# Minibinder mutations at the surface of a LytTR-type domain

The target was an HTH LytTR-type domain-containing protein from Betaproteobacteria, and the sequence used may represent only one domain of it. Its binding site was formed mostly by β-strands, with contributions from adjoining loops, and presented a mixture of charged, polar and hydrophobic side chains.

Target sequence: MESAIGWEAAHRGPESTSKRRRLALKSGSRTFLVDVEQVDWVEAAGNYLVFHAGRERYTVRLTMREMEPRLAAANIVRIHKSTFVNLDRVKSIEPIHAGDHLVTLQDGTELVMSRTYRPRVNAALFLDDSPR

Starting minibinder, 90 residues: MPTVEEFWRFVRENPRKMYALSVQLADDEPESELPRLIERLRAAKGDLYAAELNGDPAGVVEERERAYRRAFRRLADEWGRRLLARLRAQ

A model of the two together, with the target as the first chain:
């Protein structure tokens, strides 16, 4: 059975094969092909991850640990033991208490970044830092 | 000191912020009931969203929604109780 990465390569046309990645998210008997760049944030919810992409939600039986390496090539980083966020969707980051921060997305969604994950998020922001 | 009415208006108008503040407080008070109540709310959410996505019968979805709302109210109640206890201790 092909991996999600193999599916991605097989389903792209020549002009887009190097630039866009799709996730194959299985829920029951259905598989959703979701453009990684359309994902706004992901949350752990019991035995599931919920992928938020605009108005769509995809609820799949995966763990944060299983998903993290598959998101490493995208600008989607872990901010909490229960949350990934697409850094391209972040509007603001502000302190709450004792090193924890409130991350507000462009659509108004409010998420907690725990102090434990703050260094990783800072590193991801600096790795994407290009002077303009 | 906030009234009971003011508290529930905040929760009703700011459910995501209430949730975020409860998670932060649970980190500071791990011996409280907050960690357990947060985990129950997360599990109820996952069960509800999975039932919706899978097209489960409406009665199943409604039961999962009720469980989610109950878990939310229990978390909000405990968070509010702890806030009031802190204010009374001053």
């Amino acid at each position: 059975m092909e991996s999600a990465i193999g599916w991605e390569a097989a389903h792209r046309g020549p002009e887009s094969t190097s630039k866009r990645r799709r996730l194959a998210l299985k829920s029951g008997s259905r598989t959703f092909l979701v453009d990684v760049e359309q994902v706004d944030w992901v949350e752990a919810a019991g035995n599931y991850l919920v992928f938020h992409a605009g108005r769509e939600r995809y609820t799949v039986r995966l763990t944060m640990r299983e998903m993290e390496p598959r998101l490493a090539a995208a600008n989607i980083v872990r901010i909490h033991k229960s949350t990934f966020v697409n850094l391209d969707r972040v509007k603001s980051i502000e302190p709450i208490h004792a090193g924890d921060h409130l991350v507000t997305l462009q659509d108004g969604t409010e998420l907690v970044m725990s102090r434990t994950y703050r260094p990783r998020v800072n590193a991801a922001l600096f790795l994407d830092d290009s002077p303009r | 000191m906030p009234t009971v009415e003011e508290f529930w208006r905040f929760v009703r108008e700011n459910p995501r912020k209430m949730y975020a503040l409860s998670v932060q407080l649970a980190d500071d008070e791990p011996e409280s009931e907050l960690p357990r109540l947060i985990e129950r709310l997360r599990a109820a959410k996952g069960d509800l969203y999975a039932a919706e996505l899978n097209g489960d019968p409406a009665g199943v979805v409604e039961e999962r929604e009720r469980a989610y709302r109950r878990a939310f109210r229990r978390l909000a109640d405990e968070w509010g109780r702890r806030l009031l206890a802190r204010l009374r201790a001053q």

All structures and binding outcomes described here were computed, and none was measured experimentally. In the starting model, binder helix 2 lay against target H80, H97, D100 and E110, while helix 3 lay against a patch including target E43, Y48, V50, R57 and T59. Each step mutated the best design so far, called the current lead, and was compared with it. Mutations always refer to the binder.

## Step 1. L21->F

The L21->F variant's predicted affinity for the target was higher than that of the starting design. Leucine at this helix 2 position had made no stable contact, whereas phenylalanine packed against target I96. Binder Q24 also gained a hydrogen bond to target D100. The larger ring probably reached a hydrophobic surface that leucine could not, and the variant became the current lead.

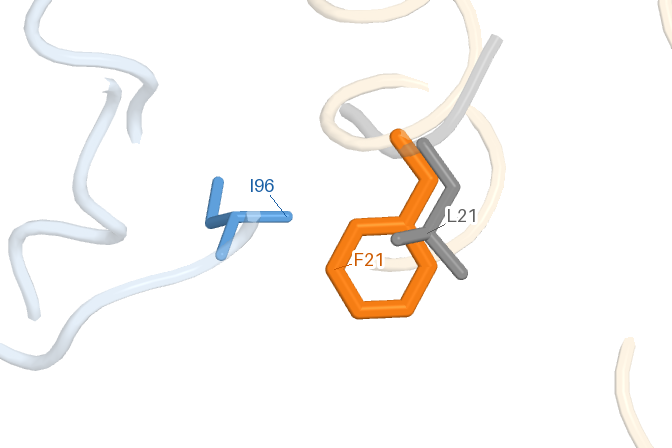
L21->F beside target I96, with the old side chain in gray, the new one in orange and target residues in blue. In every panel, a dashed line is a polar contact in that particular model; a bond that most other predictions lack is treated as absent in the text.

## Step 2. K45->L

Predicted binding after K45->L was weaker. The helix 3 lysine had formed a salt bridge with target E43, which leucine only grazed. Further along the helix, binder L53 and N54 lost contacts, although R16 and R42 gained some. A hydrocarbon side chain was presumably a poor partner for the carboxylate, and K45 was kept.

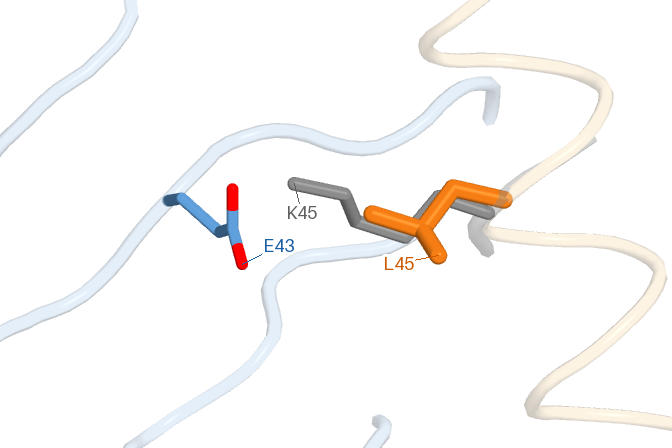
K45->L and target E43.

## Step 3. D27->K

The D27->K variant was predicted to bind the target far worse, and it was discarded. In helix 2, D27 had hydrogen-bonded to target H80 while lying near the like-charged target D100. Charge reversal might have relieved that repulsion, but the variant could not be placed reliably on the target. One possible explanation was that lysine gave up the hydrogen bond and brought positive charge near target K81.

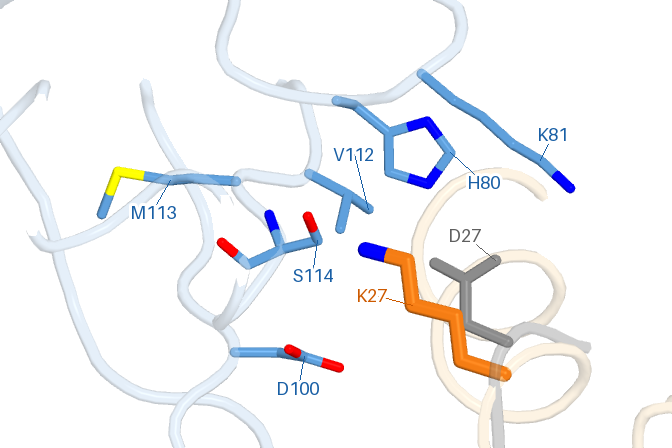
D27->K, superimposed on the earlier pose, near target H80, K81 and D100.

## Step 4. A20->L/E52->R

Compared with the current lead, A20->L/E52->R had a lower computed affinity. In helix 2, leucine packed against target L102, E110, L111 and V112, a surface that alanine had hardly reached, but binder Q24 lost its contacts with target D100. In helix 3, arginine made no lasting contact where E52 had formed a salt bridge with target R57. Losing that charge pair may have outweighed the added packing, although the two effects could not be separated. Neither mutation was retained.

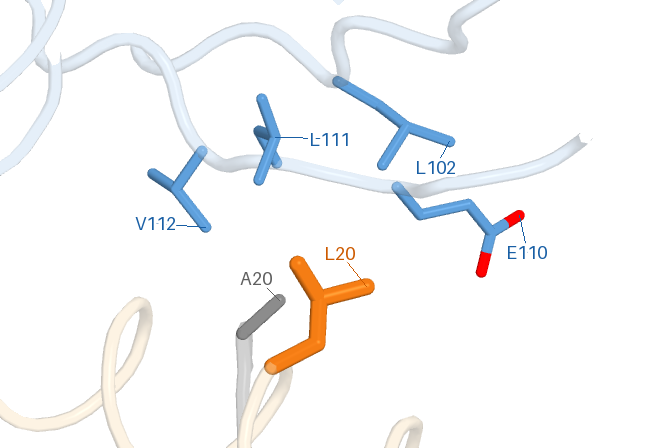
A20->L among target L102, E110, L111 and V112.

## Step 5. Q24->R

Binding after Q24->R was predicted to be much weaker. The helix 2 glutamine had hydrogen-bonded to target D100 and packed against it, I96 and V112. Arginine formed a salt bridge with target D100 but no longer packed on V112. Binder D28 also lost its salt bridge to target R115, and Y49 its packing on target T59. The longer side chain may have disturbed the fit more than the new charge pair could repay, and Q24 stayed.

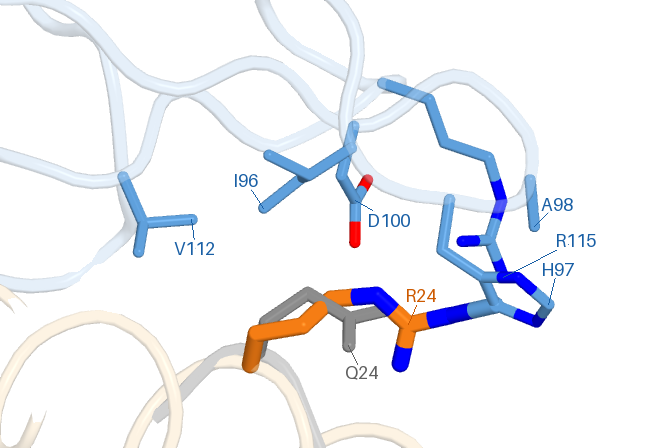
Q24->R near target I96, D100, V112 and R115.

## Step 6. K17->P/Y49->R

The K17->P/Y49->R variant bound far worse in the prediction and was dropped. K17 in helix 2 had formed a salt bridge with target E110. Y49 in helix 3 had packed against target V50, R57 and T59 and hydrogen-bonded to R57. No dependable binding mode emerged, and either mutation could have been responsible: proline removed a charge and tends to distort helices, while arginine put positive charge beside target R57.

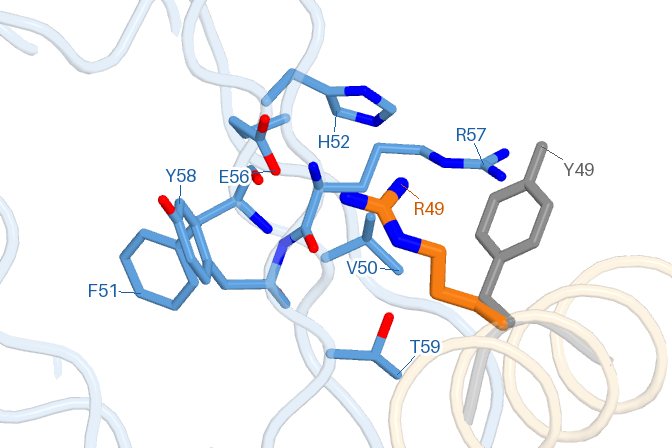
Y49->R, overlaid on the earlier pose, with target V50, R57 and T59.

## Step 7. V23->F/Y49->F

The modelled affinity of V23->F/Y49->F fell far below that of the current lead, and its position on the target was uncertain. V23 in helix 2 had packed against target H80 and V112, where phenylalanine may have been too bulky. At position 49, phenylalanine kept the ring but lacked the hydroxyl available for bonding to target R57. Neither change could be blamed individually, and both were rejected.

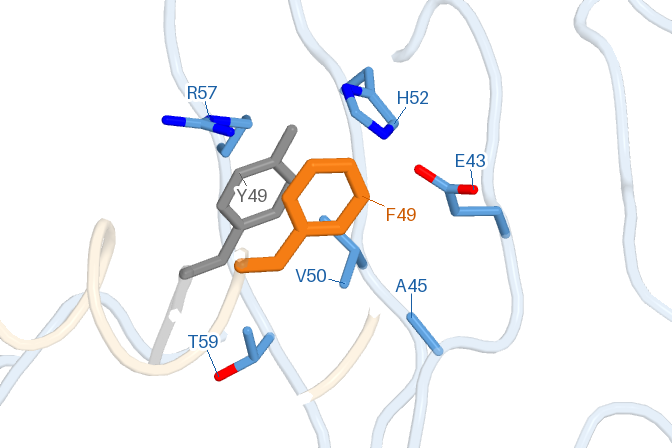
Y49->F near target V50, R57 and T59.

## Step 8. R42->K

Predicted binding after R42->K was about the same. Like arginine, lysine at this helix 3 position packed against target A45 and hydrogen-bonded to target S82. Either long, basic side chain could apparently fill this role, and the current lead was unchanged.

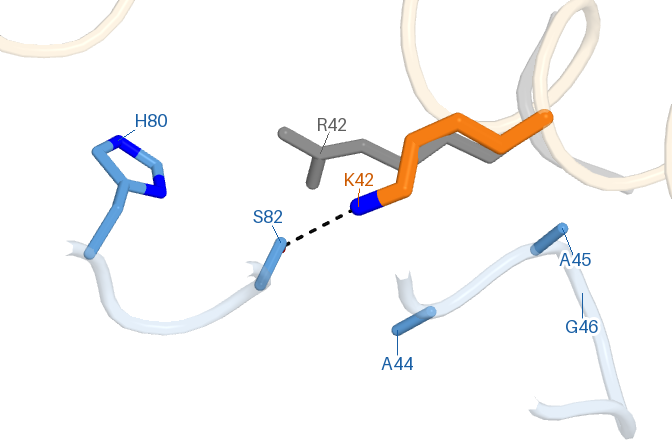
R42->K beside target A45 and S82.

## Step 9. K45->Q

The K45->Q variant was expected to bind much worse and was not kept. Glutamine packed against target A45 but gave up the salt bridge to target E43, while binder R16 gained packing on target T109. Together with step 2, this suggested that position 45 needed positive charge, for which polarity alone was no substitute. The contacts did not explain why glutamine fared worse than leucine.

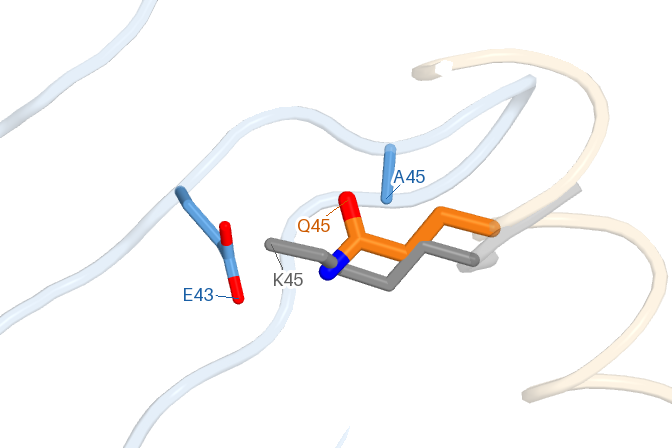
K45->Q with target E43 and A45.

## Step 10. L53->E

Relative to the current lead, L53->E showed a higher predicted affinity. The helix 3 leucine had packed against target S27, F32, Y58 and T59. Glutamate kept the packing on target Y58 and T59, formed a salt bridge with R57, and hydrogen-bonded to S27 and to both the side chain and backbone of T59. Its own backbone bonded to target R30, and binder N54 moved its hydrogen bond from target S27 to the backbone of G28.

The leucine had thus been sitting among polar groups, which a carboxylate probably satisfied better. This variant became the current lead.

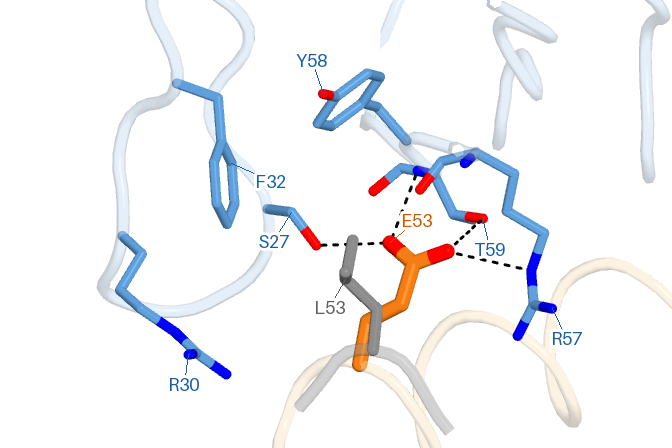
L53->E among target S27, R30, F32, R57, Y58 and T59.

## Step 11. Y49->D/N54->K

Computed binding after Y49->D/N54->K was far weaker, and no reliable complex was obtained. Aspartate offered a charge complementary to target R57 but removed the ring that had covered target V50, R57 and T59. Lysine replaced the asparagine bonded to the target G28 backbone. Either loss in helix 3 might have contributed, and the pair was discarded.

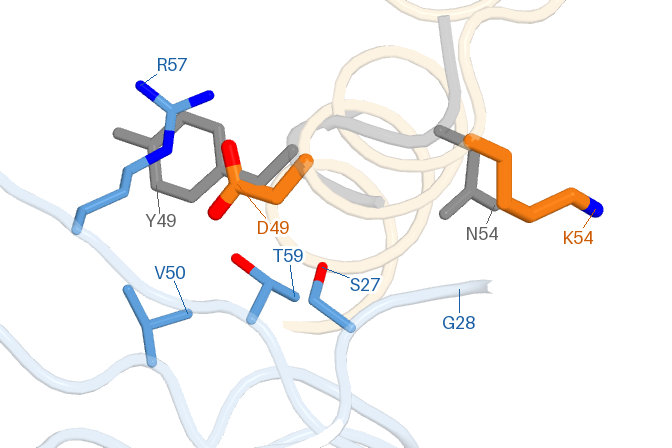
Y49->D/N54->K, placed on the earlier pose, near target S27, G28, V50, R57 and T59.

## Step 12. R16->N/R42->Y

The R16->N/R42->Y variant was predicted to bind worse. In helix 2, where R16 had lacked a stable contact, asparagine packed against target G108 and T109 and made a backbone hydrogen bond with target E110. Tyrosine at position 42 lost the bond to target S82 and only brushed target residues E43 to G46. Binder Y19 gained packing, but K17 lost its salt bridge to target E110. The new contacts seemingly did not offset the losses, and neither mutation was carried forward.

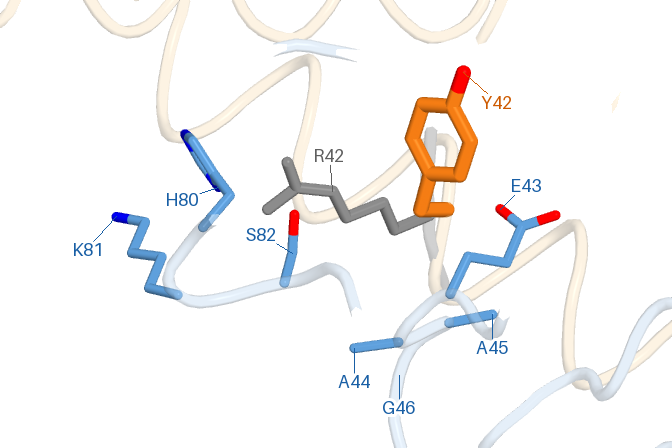
R42->Y near target E43, A44, A45, G46 and S82.

## Step 13. M1->P

The predicted affinity of M1->P roughly matched that of the current lead. Neither residue engaged the target steadily from the N-terminal loop, which probably explained the indifference. Elsewhere, binder K45 gained packing on target E43 and D28 lost a hydrogen bond to target H97. M1 was retained.

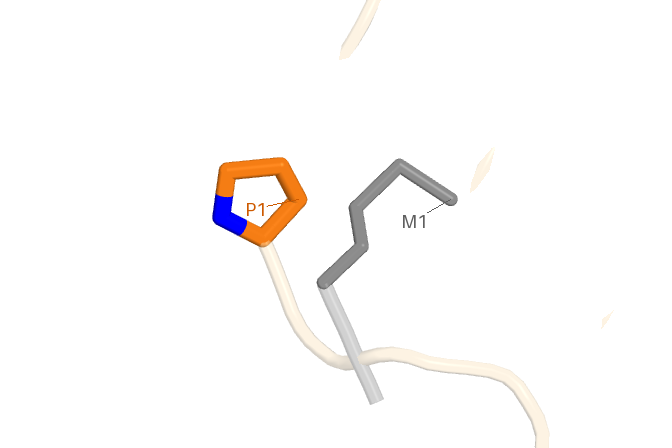
M1->P, with no target residue close enough to be drawn.

## Step 14. Y49->W

Binding after Y49->W was computed to be much weaker, and the variant had no well-defined placement. Tryptophan may have been too large for the space that tyrosine occupied against target V50, R57 and T59. As the only mutation tested alone at this position, it showed that aromatic character was not sufficient in the predictions. Y49 stayed.

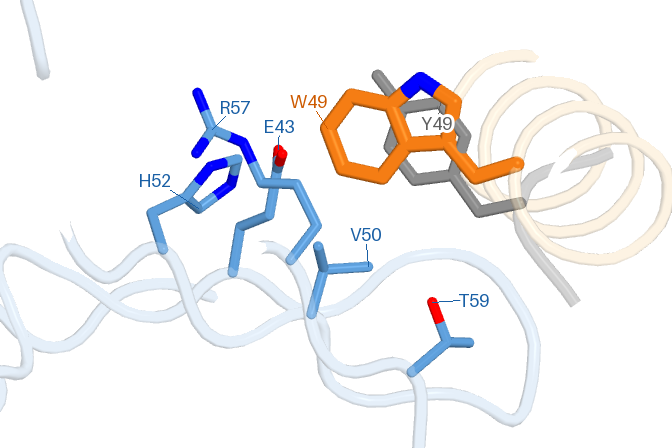
Y49->W beside target V50, R57 and T59.

## Step 15. G46->N/E53->M

The G46->N/E53->M variant was modelled as binding far worse, without a trustworthy pose, and was rejected. Binder G46 in helix 3 had lightly touched target A45, Y48 and T59, so an added side chain may have crowded the interface. Methionine could not reproduce the polar network of E53 with target S27, R57 and T59. The share of each mutation remained unresolved.

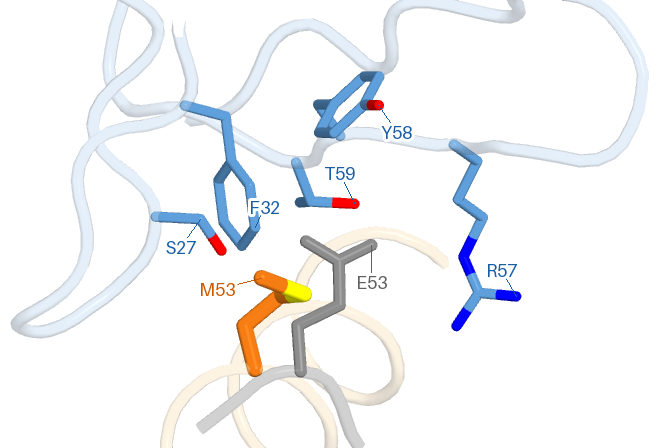
E53->M, superimposed on the earlier pose, among target S27, F32, R57, Y58 and T59.

## Step 16. I38->V/R42->S

Predicted affinity rose with I38->V/R42->S, which became the current lead. Neither residue at position 38 in helix 3 made steady target contact. Serine at position 42 gave up arginine's contacts with target A45 and S82 and instead hydrogen-bonded to the backbone of target G46, through both its side chain and its own backbone.

In helix 2, binder R16 and K17 gained packing on target W41 and E110, respectively, and the A20 backbone bonded to target H80, while V23 and Q24 lost some packing. The small serine may have allowed a closer approach to the target loop, but a contribution from I38->V could not be excluded.

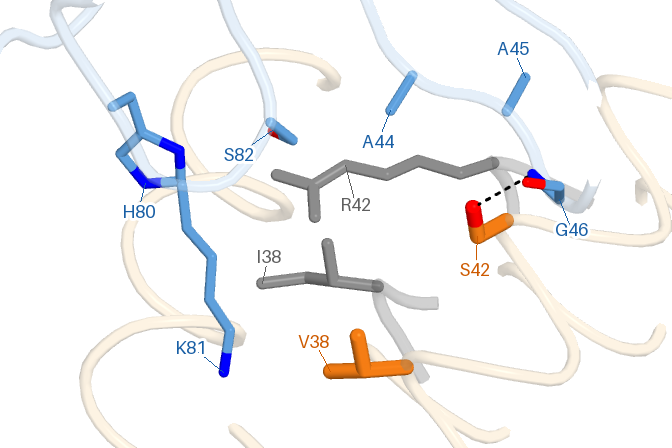
I38->V/R42->S with target A45, G46, H80 and S82.

## Step 17. D27->I

Predicted binding after D27->I was far weaker. In the current lead, D27 formed a salt bridge with target K81, whereas isoleucine merely packed against that residue. Binder Q24 also lost its hydrogen bond to target D100, although K17 gained packing on target L102. Along with step 3, this suggested a preference for an acidic side chain, and D27 was kept.

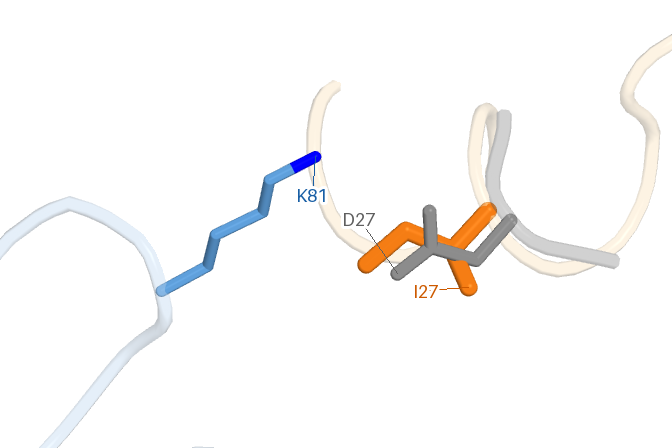
D27->I and target K81.

## Step 18. E53->D

The E53->D variant was predicted to bind worse and was not adopted. Aspartate preserved the salt bridge to target R57 and the hydrogen bonds to T59, but lost the bond to S27 and the packing on Y58 and T59. In helix 2, binder R16 and A20 lost contacts while V23 and Q24 regained some. With the charge unchanged, glutamate's extra methylene probably supplied useful reach and packing.

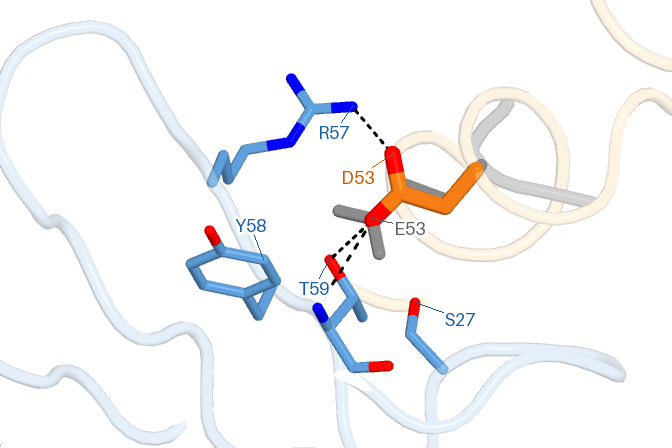
E53->D among target S27, R57, Y58 and T59.

## The final design and the target's preferences

The best design overall was that of step 16, carrying L21->F/I38->V/R42->S/L53->E. It was predicted to bind far better than the starting design, with a confidently modelled interface.

Final sequence: MPTVEEFWRFVRENPRKMYAFSVQLADDEPESELPRLVERLSAAKGDLYAAEENGDPAGVVEERERAYRRAFRRLADEWGRRLLARLRAQ

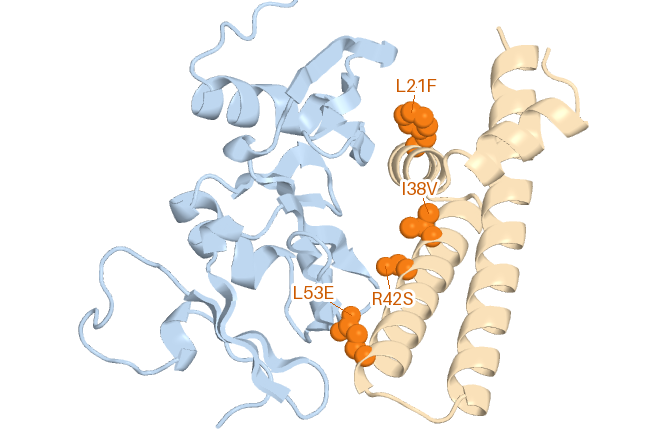
The final complex, with the target in pale blue, the binder in pale orange and side chains that differ from the start as orange spheres.

On helix 2, the predictions favored an aromatic ring at position 21 against target I96, H97 and V112, glutamine at 24 bonding to target H80 and D100, and aspartate at 27 paired with target K81. Compact A20 and V23 packed against target H80, and K17 paired with target E110, although these positions were only tested in double mutants.

On helix 3, they favored lysine at 45 opposite target E43, tyrosine at 49 over target V50, R57 and T59, and glutamate at 53, long enough to bridge target S27, R57 and T59. Less directly supported were serine at 42 against the target G46 backbone, glycine at 46, a second acid at 52 for target R57, and asparagine at 54 for the target G28 backbone.

The predictions argued against removing the charges at 27 and 45, shortening or neutralizing E53, and replacing Y49, since every variant lacking that tyrosine fared far worse. Nor did they reward a new salt bridge or extra packing when established contacts were lost with it, as with arginine at 24 or the double mutant carrying leucine at 20.